# Substitutions in a minibinder against a Bacteroidota ester cyclase

The surface that this minibinder covers on the ester cyclase from a Bacteroidota bacterium consists mostly of loops. They present backbone groups, prolines and charged side chains beside a hydrophobic patch of leucine and methionine.

Target sequence: MSANDILKLHEAVIDSWNRHDTKKFATYVDENVVWYDIGSPEAIRGKAGAEEFLNGWITGFPDFTMKTLNTVVADDKIAVELEFSGTNTGPLKVGDQPEISATNKKVKNRGCYFGKVKNGKFIEVRSYPDLAGMMMQLGLMEIHEAHA

Starting binder, 94 residues: SEDLTEEEYERKQKEFLEQLEKALEELANNPNLPAKEKFYLFLQILLVASQAMQQFPQDNSPIQKKFIKEYKKIRNKYLKKIKEQMAKEKKEKQ

All structures and effects described here were computed, and none was confirmed by experiment.

At the start, binder helix 2 ran from the patch around target M135 and L140 to the loop carrying target I38 and P41, while helix 3 formed salt bridges with target E42 and D96. Each variant was made from, and compared with, the best design so far, called the reference.

## F42R/L46R/Y71R

With F42R/L46R/Y71R, predicted binding was greatly reduced. Binder F42 had rested against target P98, with L46 at the edge of the same loop, and binder Y71 had covered target P41 and hydrogen-bonded to target D96. The variant could not be placed reliably. Arginines may be poor replacements for rings that cover prolines, though no single substitution can be blamed.

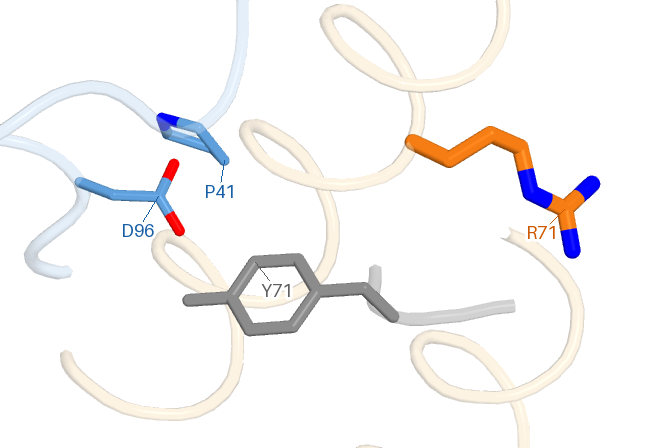
Y71R laid onto the earlier pose near target P41 and D96, with the old side chain gray, the new one orange and target residues blue. The close-ups each come from a single predicted structure, whose polar contacts are dashed; the text goes by what most predictions agree on, which may be fewer bonds.

## M53F

Predicted affinity decreased with M53F. The methionine, in helix 2, had lain against target P41, and no dependable pose emerged for its replacement. A flexible side chain may fit this spot better than a rigid ring.

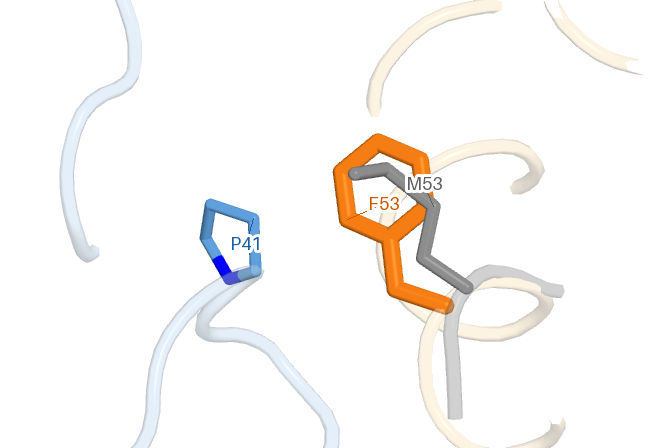
M53F beside target P41.

## S50W/Q58Y

The modelled interface deteriorated with S50W/Q58Y. Binder S50 had sat against target G39, while Q58, in the loop after helix 2, touched target Y36 and made a backbone hydrogen bond with target R45. The larger aromatics may have crowded this region, but their placement was uncertain.

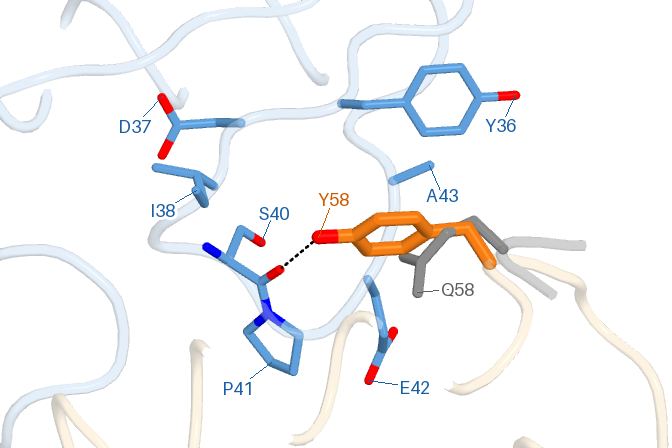
Q58Y with target Y36, S40, P41 and E42.

## Q54H

Predicted affinity increased with Q54H, which became the reference. The glutamine, in helix 2, had touched target I38 and hydrogen-bonded to the backbone of target S40. Histidine kept these contacts, reached target Y36 and added bonds to the backbone of target D37 and I38. Its ring may hold polar atoms in an arrangement that suits this loop. Elsewhere, binder K72 gained a salt bridge with target D96, while binder F39 and F42 lost their packing.

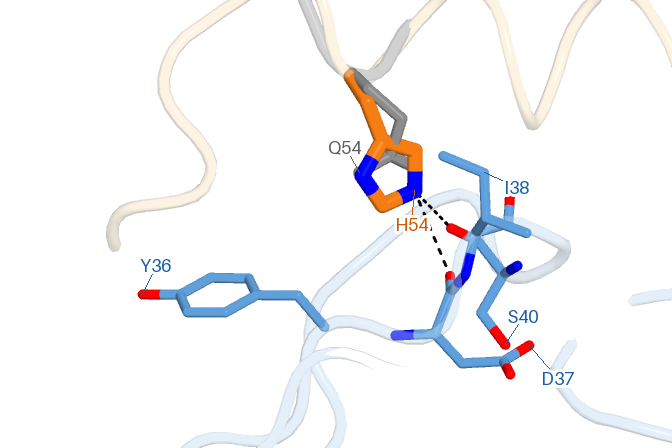
Q54H among target Y36, D37, I38 and S40.

## Y40I/D59Y/Y71L

Y40I/D59Y/Y71L sharply reduced predicted binding. Binder Y40 had contacted target L140, binder D59 had only grazed target R45, and binder Y71 had covered target P41. Losing the ring over that proline is one possible cause, but the variant had no trustworthy pose to examine.

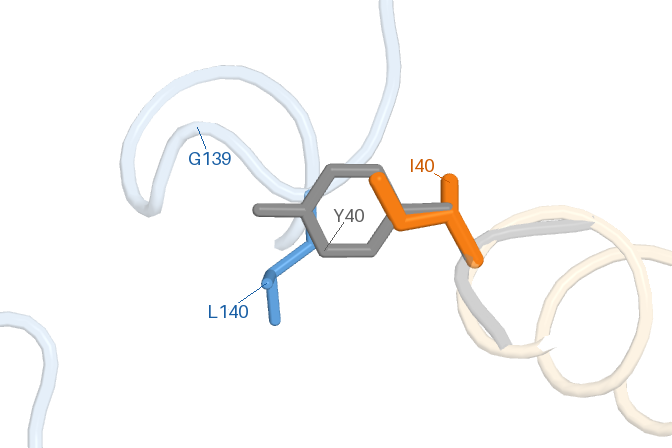
Y40I superimposed on the earlier pose, near target G139 and L140.

## Y9R/Y40K

The modelled interface improved greatly with Y9R/Y40K, and both substitutions were carried forward. Position 9, in helix 1, had no stable target contact before or after. In helix 2, Y40 had leaned on target L140, whereas lysine only skimmed target G139 and L140. Farther away, binder Q58 gained a hydrogen bond to the backbone of target S40. These modest changes do not explain so large a gain, or show which substitution produced it.

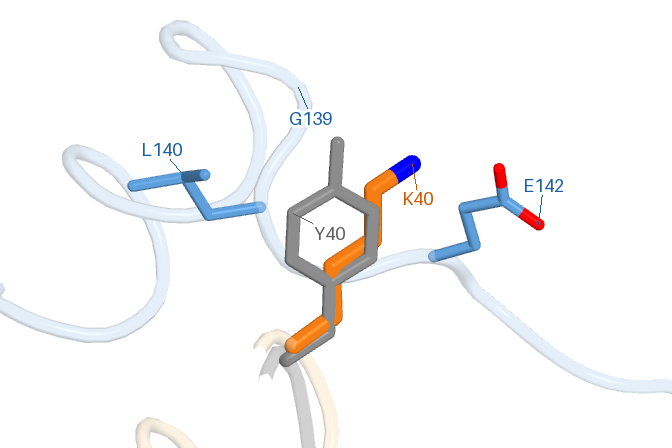
Y40K near target G139, L140 and E142.

## H54Q/Q58M/R75Y

Predicted affinity decreased steeply with H54Q/Q58M/R75Y. Here glutamine at binder position 54 kept the histidine's contacts. Binder M58, however, lost the hydrogen bonds to the backbone of target S40 and P41, and binder Y75 exchanged a salt bridge with target D96 for packing against target Q97 and P98. The lost polar contacts are plausible causes, although reversing Q54H may also have contributed.

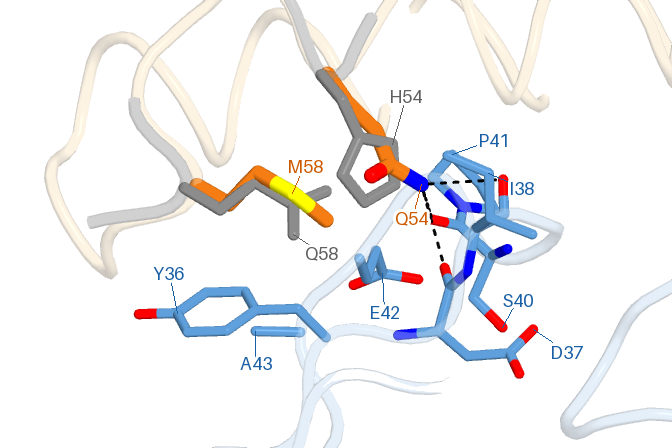
Q58M and H54Q along the target segment from Y36 to A43.

## A35G/N60M/K91A

Predicted binding was improved by A35G/N60M/K91A, which became the reference. Binder positions 35 and 91 made no lasting target contact in either form. In the binder loop, N60 had hardly reached target R45, whereas methionine packed against it. An arginine's hydrocarbon stem can support such packing, so N60M is a plausible contributor, though it was not tested alone.

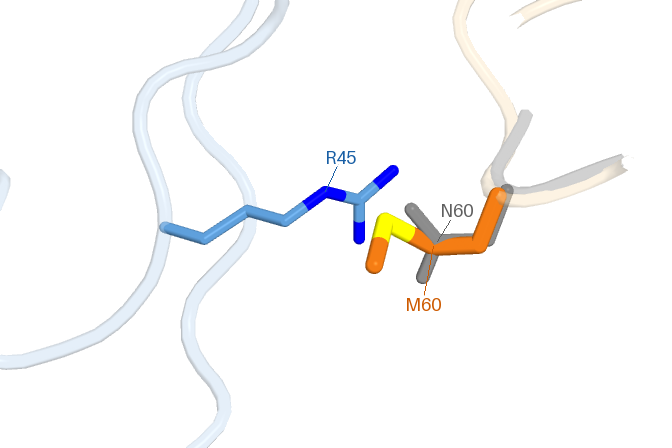
N60M beside target R45.

## K12L/Q13E/S50A

K12L/Q13E/S50A left predicted binding essentially unchanged and was not kept. Binder positions 12 and 13 stayed out of steady contact. In this reference, binder S50 hydrogen-bonded to target Q97; alanine instead nestled against target G39 and P41. The packing may have offset the lost bond.

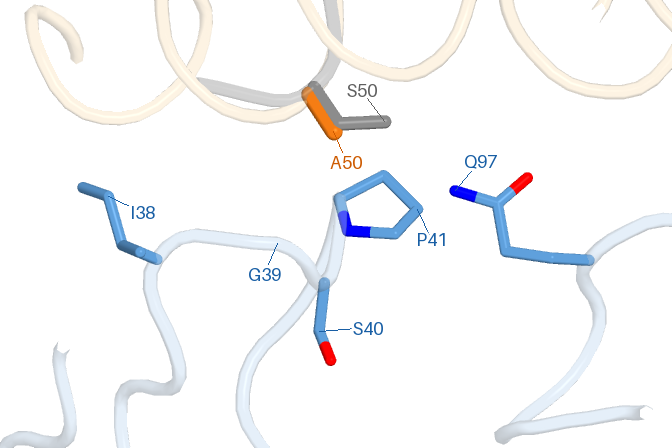
S50A with target G39, P41 and Q97.

## L43Q/Q44E

With L43Q/Q44E, the modelled interface deteriorated. Binder L43 had contacted target I100 and L140, and glutamine shifted toward target Q97 and M135. Binder E44 stayed against target M141 but lost the hydrogen bond to the backbone of target L140. Unlike glutamine, a charged glutamate side chain cannot donate such a bond, and the added polarity of either substitution may suit this hydrophobic patch poorly.

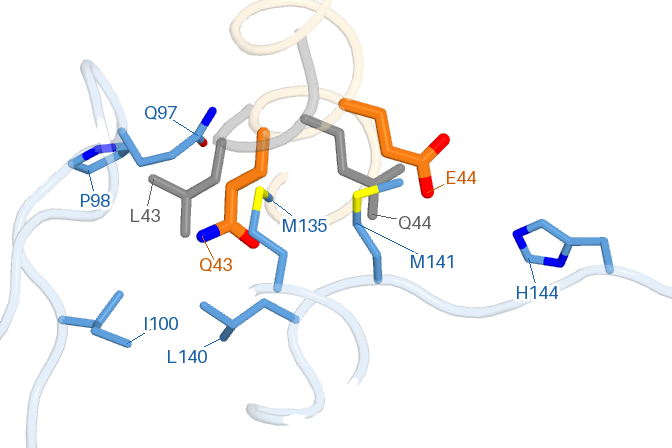
L43Q and Q44E near target Q97, I100, M135, L140 and M141.

## L33V/I68M

Predicted affinity stayed about the same with L33V/I68M, so the reference stood. Binder position 33, in a loop, had no persistent target contact. In helix 3, methionine kept the contact of I68 with target E42 and also reached target P41, showing that an extra contact need not bring a gain.

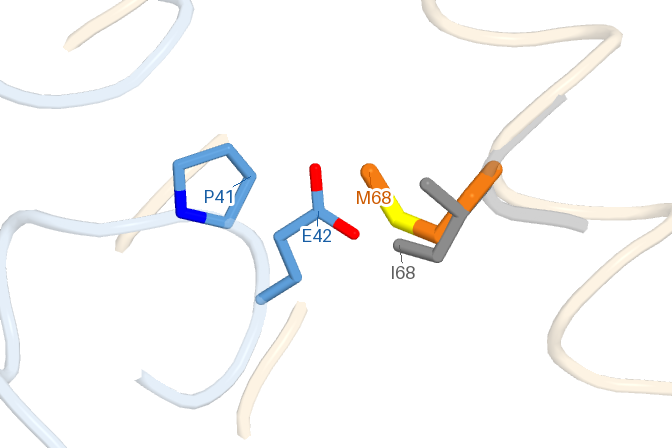
I68M beside target P41 and E42.

## K40N/S50F

The modelled interface deteriorated severely with K40N/S50F. Asparagine still touched target L140, as lysine had. Binder F50 gave up the hydrogen bond to target Q97 and lay between target G39, P41, D96 and Q97, while binder K72 lost its salt bridge with target D96. The ring may have disturbed the fit between these loops, although a cost from K40N cannot be excluded.

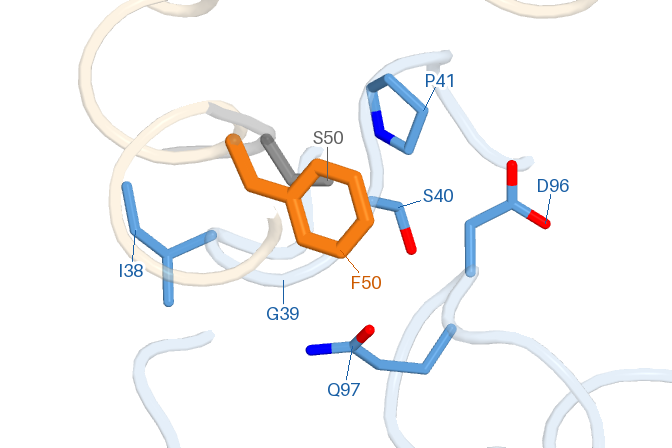
S50F among target G39, P41, D96 and Q97.

## K40L/H54V/Q58W

For K40L/H54V/Q58W, predicted binding was strongly reduced. Binder K40 had touched target L140, while binder H54 and Q58 had hydrogen-bonded along the target backbone between D37 and P41. No reliable pose was obtained, but valine has no polar side-chain atoms and tryptophan is much bulkier than glutamine, so that network probably suffered.

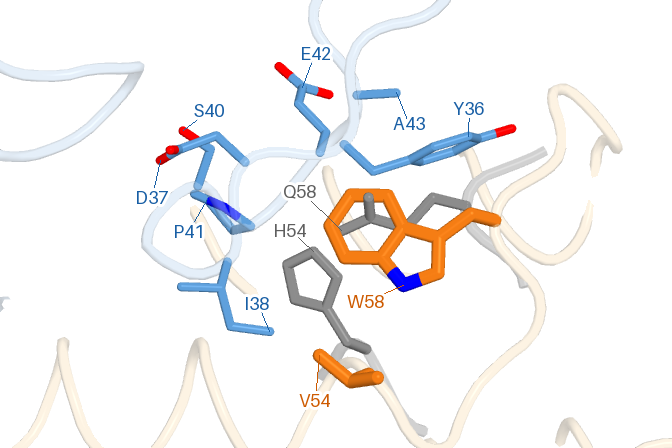
Q58W and H54V overlaid on the earlier pose, along the target segment from Y36 to A43.

## K40L/L46K/L47A

Predicted affinity decreased with K40L/L46K/L47A. Binder L40 preserved the contact with target L140. At binder position 46, packing moved from target P98 to V94, and binder A47 lost target L131 and only brushed target M135. Thinner hydrophobic cover may explain the decline, along with hydrogen bonds lost by binder Q44, S50 and Q58.

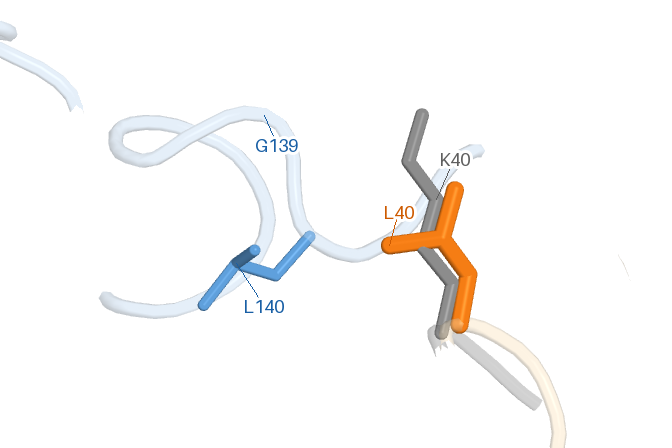
K40L near target G139 and L140.

## E6P

Predicted binding was effectively unchanged by E6P, which was not retained. Neither residue made steady contact with the target. Proline often disrupts helices, but may have been tolerated this near the start of the chain.

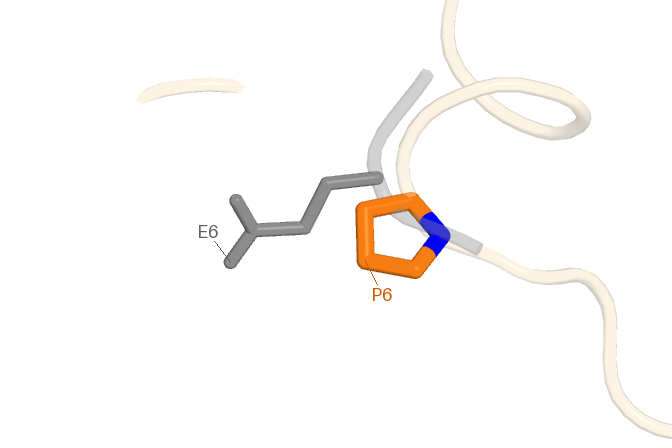
E6P, with no target residue close enough to be drawn.

## H54K

H54K caused a large decrease in predicted affinity. Lysine still touched target I38 and bonded to the backbone of target D37 and S40, but the bond to the I38 backbone disappeared. Binder Q58 also lost its bond to target S40 and its packing against target E42. A long, charged side chain apparently could not reproduce the fit of the compact ring.

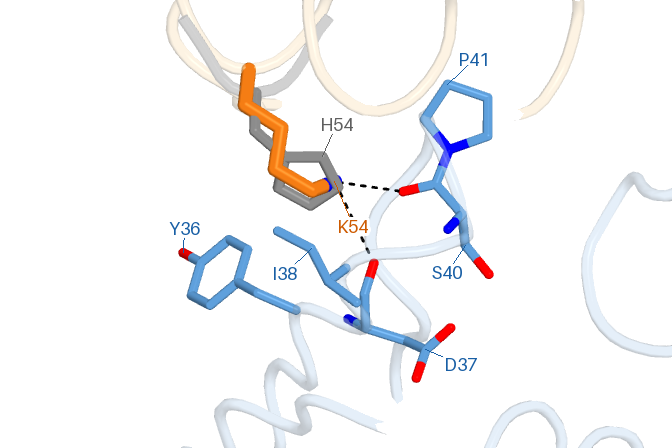
H54K with target Y36, D37, I38, S40 and P41.

## Q58I

With Q58I, predicted binding was reduced. Isoleucine kept the packing against target Y36 and E42 and added target A43, but the hydrogen bonds to target S40, P41 and R45 were gone. Made alone, this substitution suggests that polar bonds matter more here than extra hydrophobic contact.

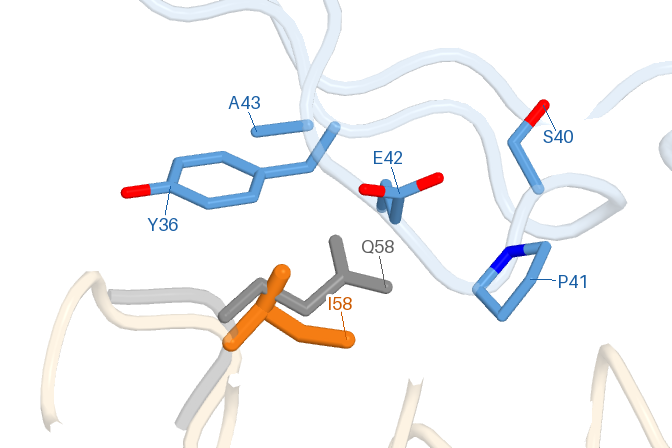
Q58I among target Y36, S40, P41, E42 and A43.

## K40R/M53R/D59H

The modelled interface deteriorated greatly with K40R/M53R/D59H. Binder K40 and M53 had contacted target L140 and P41, respectively, and binder D59 had lain at the fringe of target R45. A charge placed against the proline could be costly, but the pose was too uncertain to establish a cause.

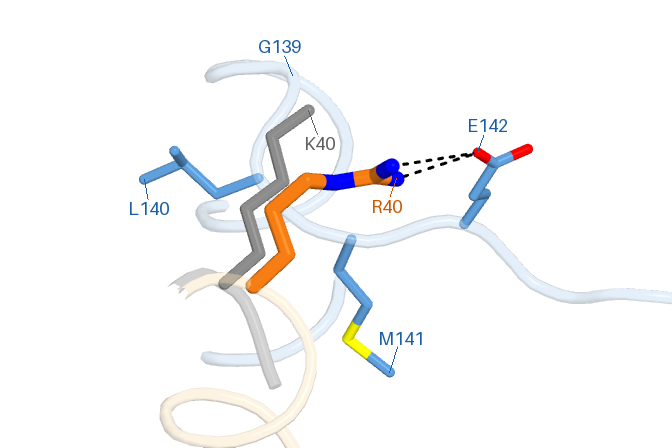
K40R near target G139, L140, M141 and E142.

## The final design

The best design overall carried Y9R/A35G/Y40K/Q54H/N60M/K91A. Its predicted binding was greatly improved over the start, and its interface was modelled with confidence.

Final sequence: SEDLTEEERERKQKEFLEQLEKALEELANNPNLPGKEKFKLFLQILLVASQAMHQFPQDMSPIQKKFIKEYKKIRNKYLKKIKEQMAKEKAEKQ

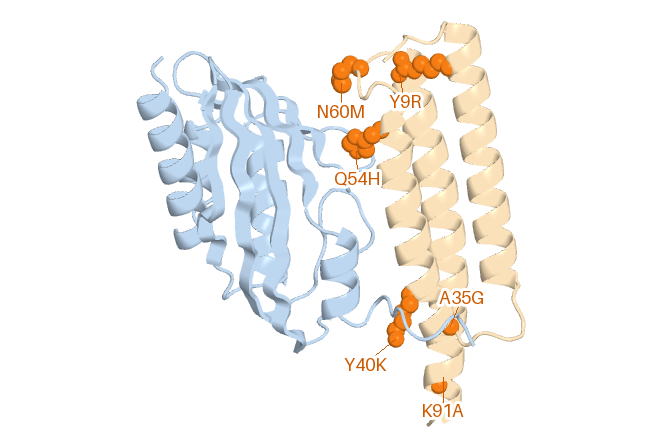
The whole final complex, with the target pale blue, the binder pale orange and side chains that differ from the start as orange spheres.

## What this target wants from a binder

The predictions favor side chains that hydrogen-bond to the target backbone from D37 to P41. At binder position 54, histidine did better than glutamine or lysine, although glutamine could make the same bonds, so shape probably matters too. At binder position 58, every variant that replaced glutamine fared worse.

Around these anchors, the predictions favor nonpolar cover: binder M53 and Y71 on target P41, binder L46 and L79 on target P98, and binder L43 and L47 on the hydrophobic patch. The best design also kept binder Q44 bonded to the backbone of target L140, and positive binder K72 and R75 facing the acidic target E42 and D96. Binder position 50 appears to need a small residue, such as serine or alanine. Binder K40 and M60 belonged to favorable combinations, but neither was isolated.

The models argue against aromatics at binder positions 50, 53 and 58, charges over the target's prolines, and trading the hydrogen bonds of binder Q58 for packing. Because many variants combined substitutions, this advice is firmest at binder positions 53, 54 and 58, which were changed singly.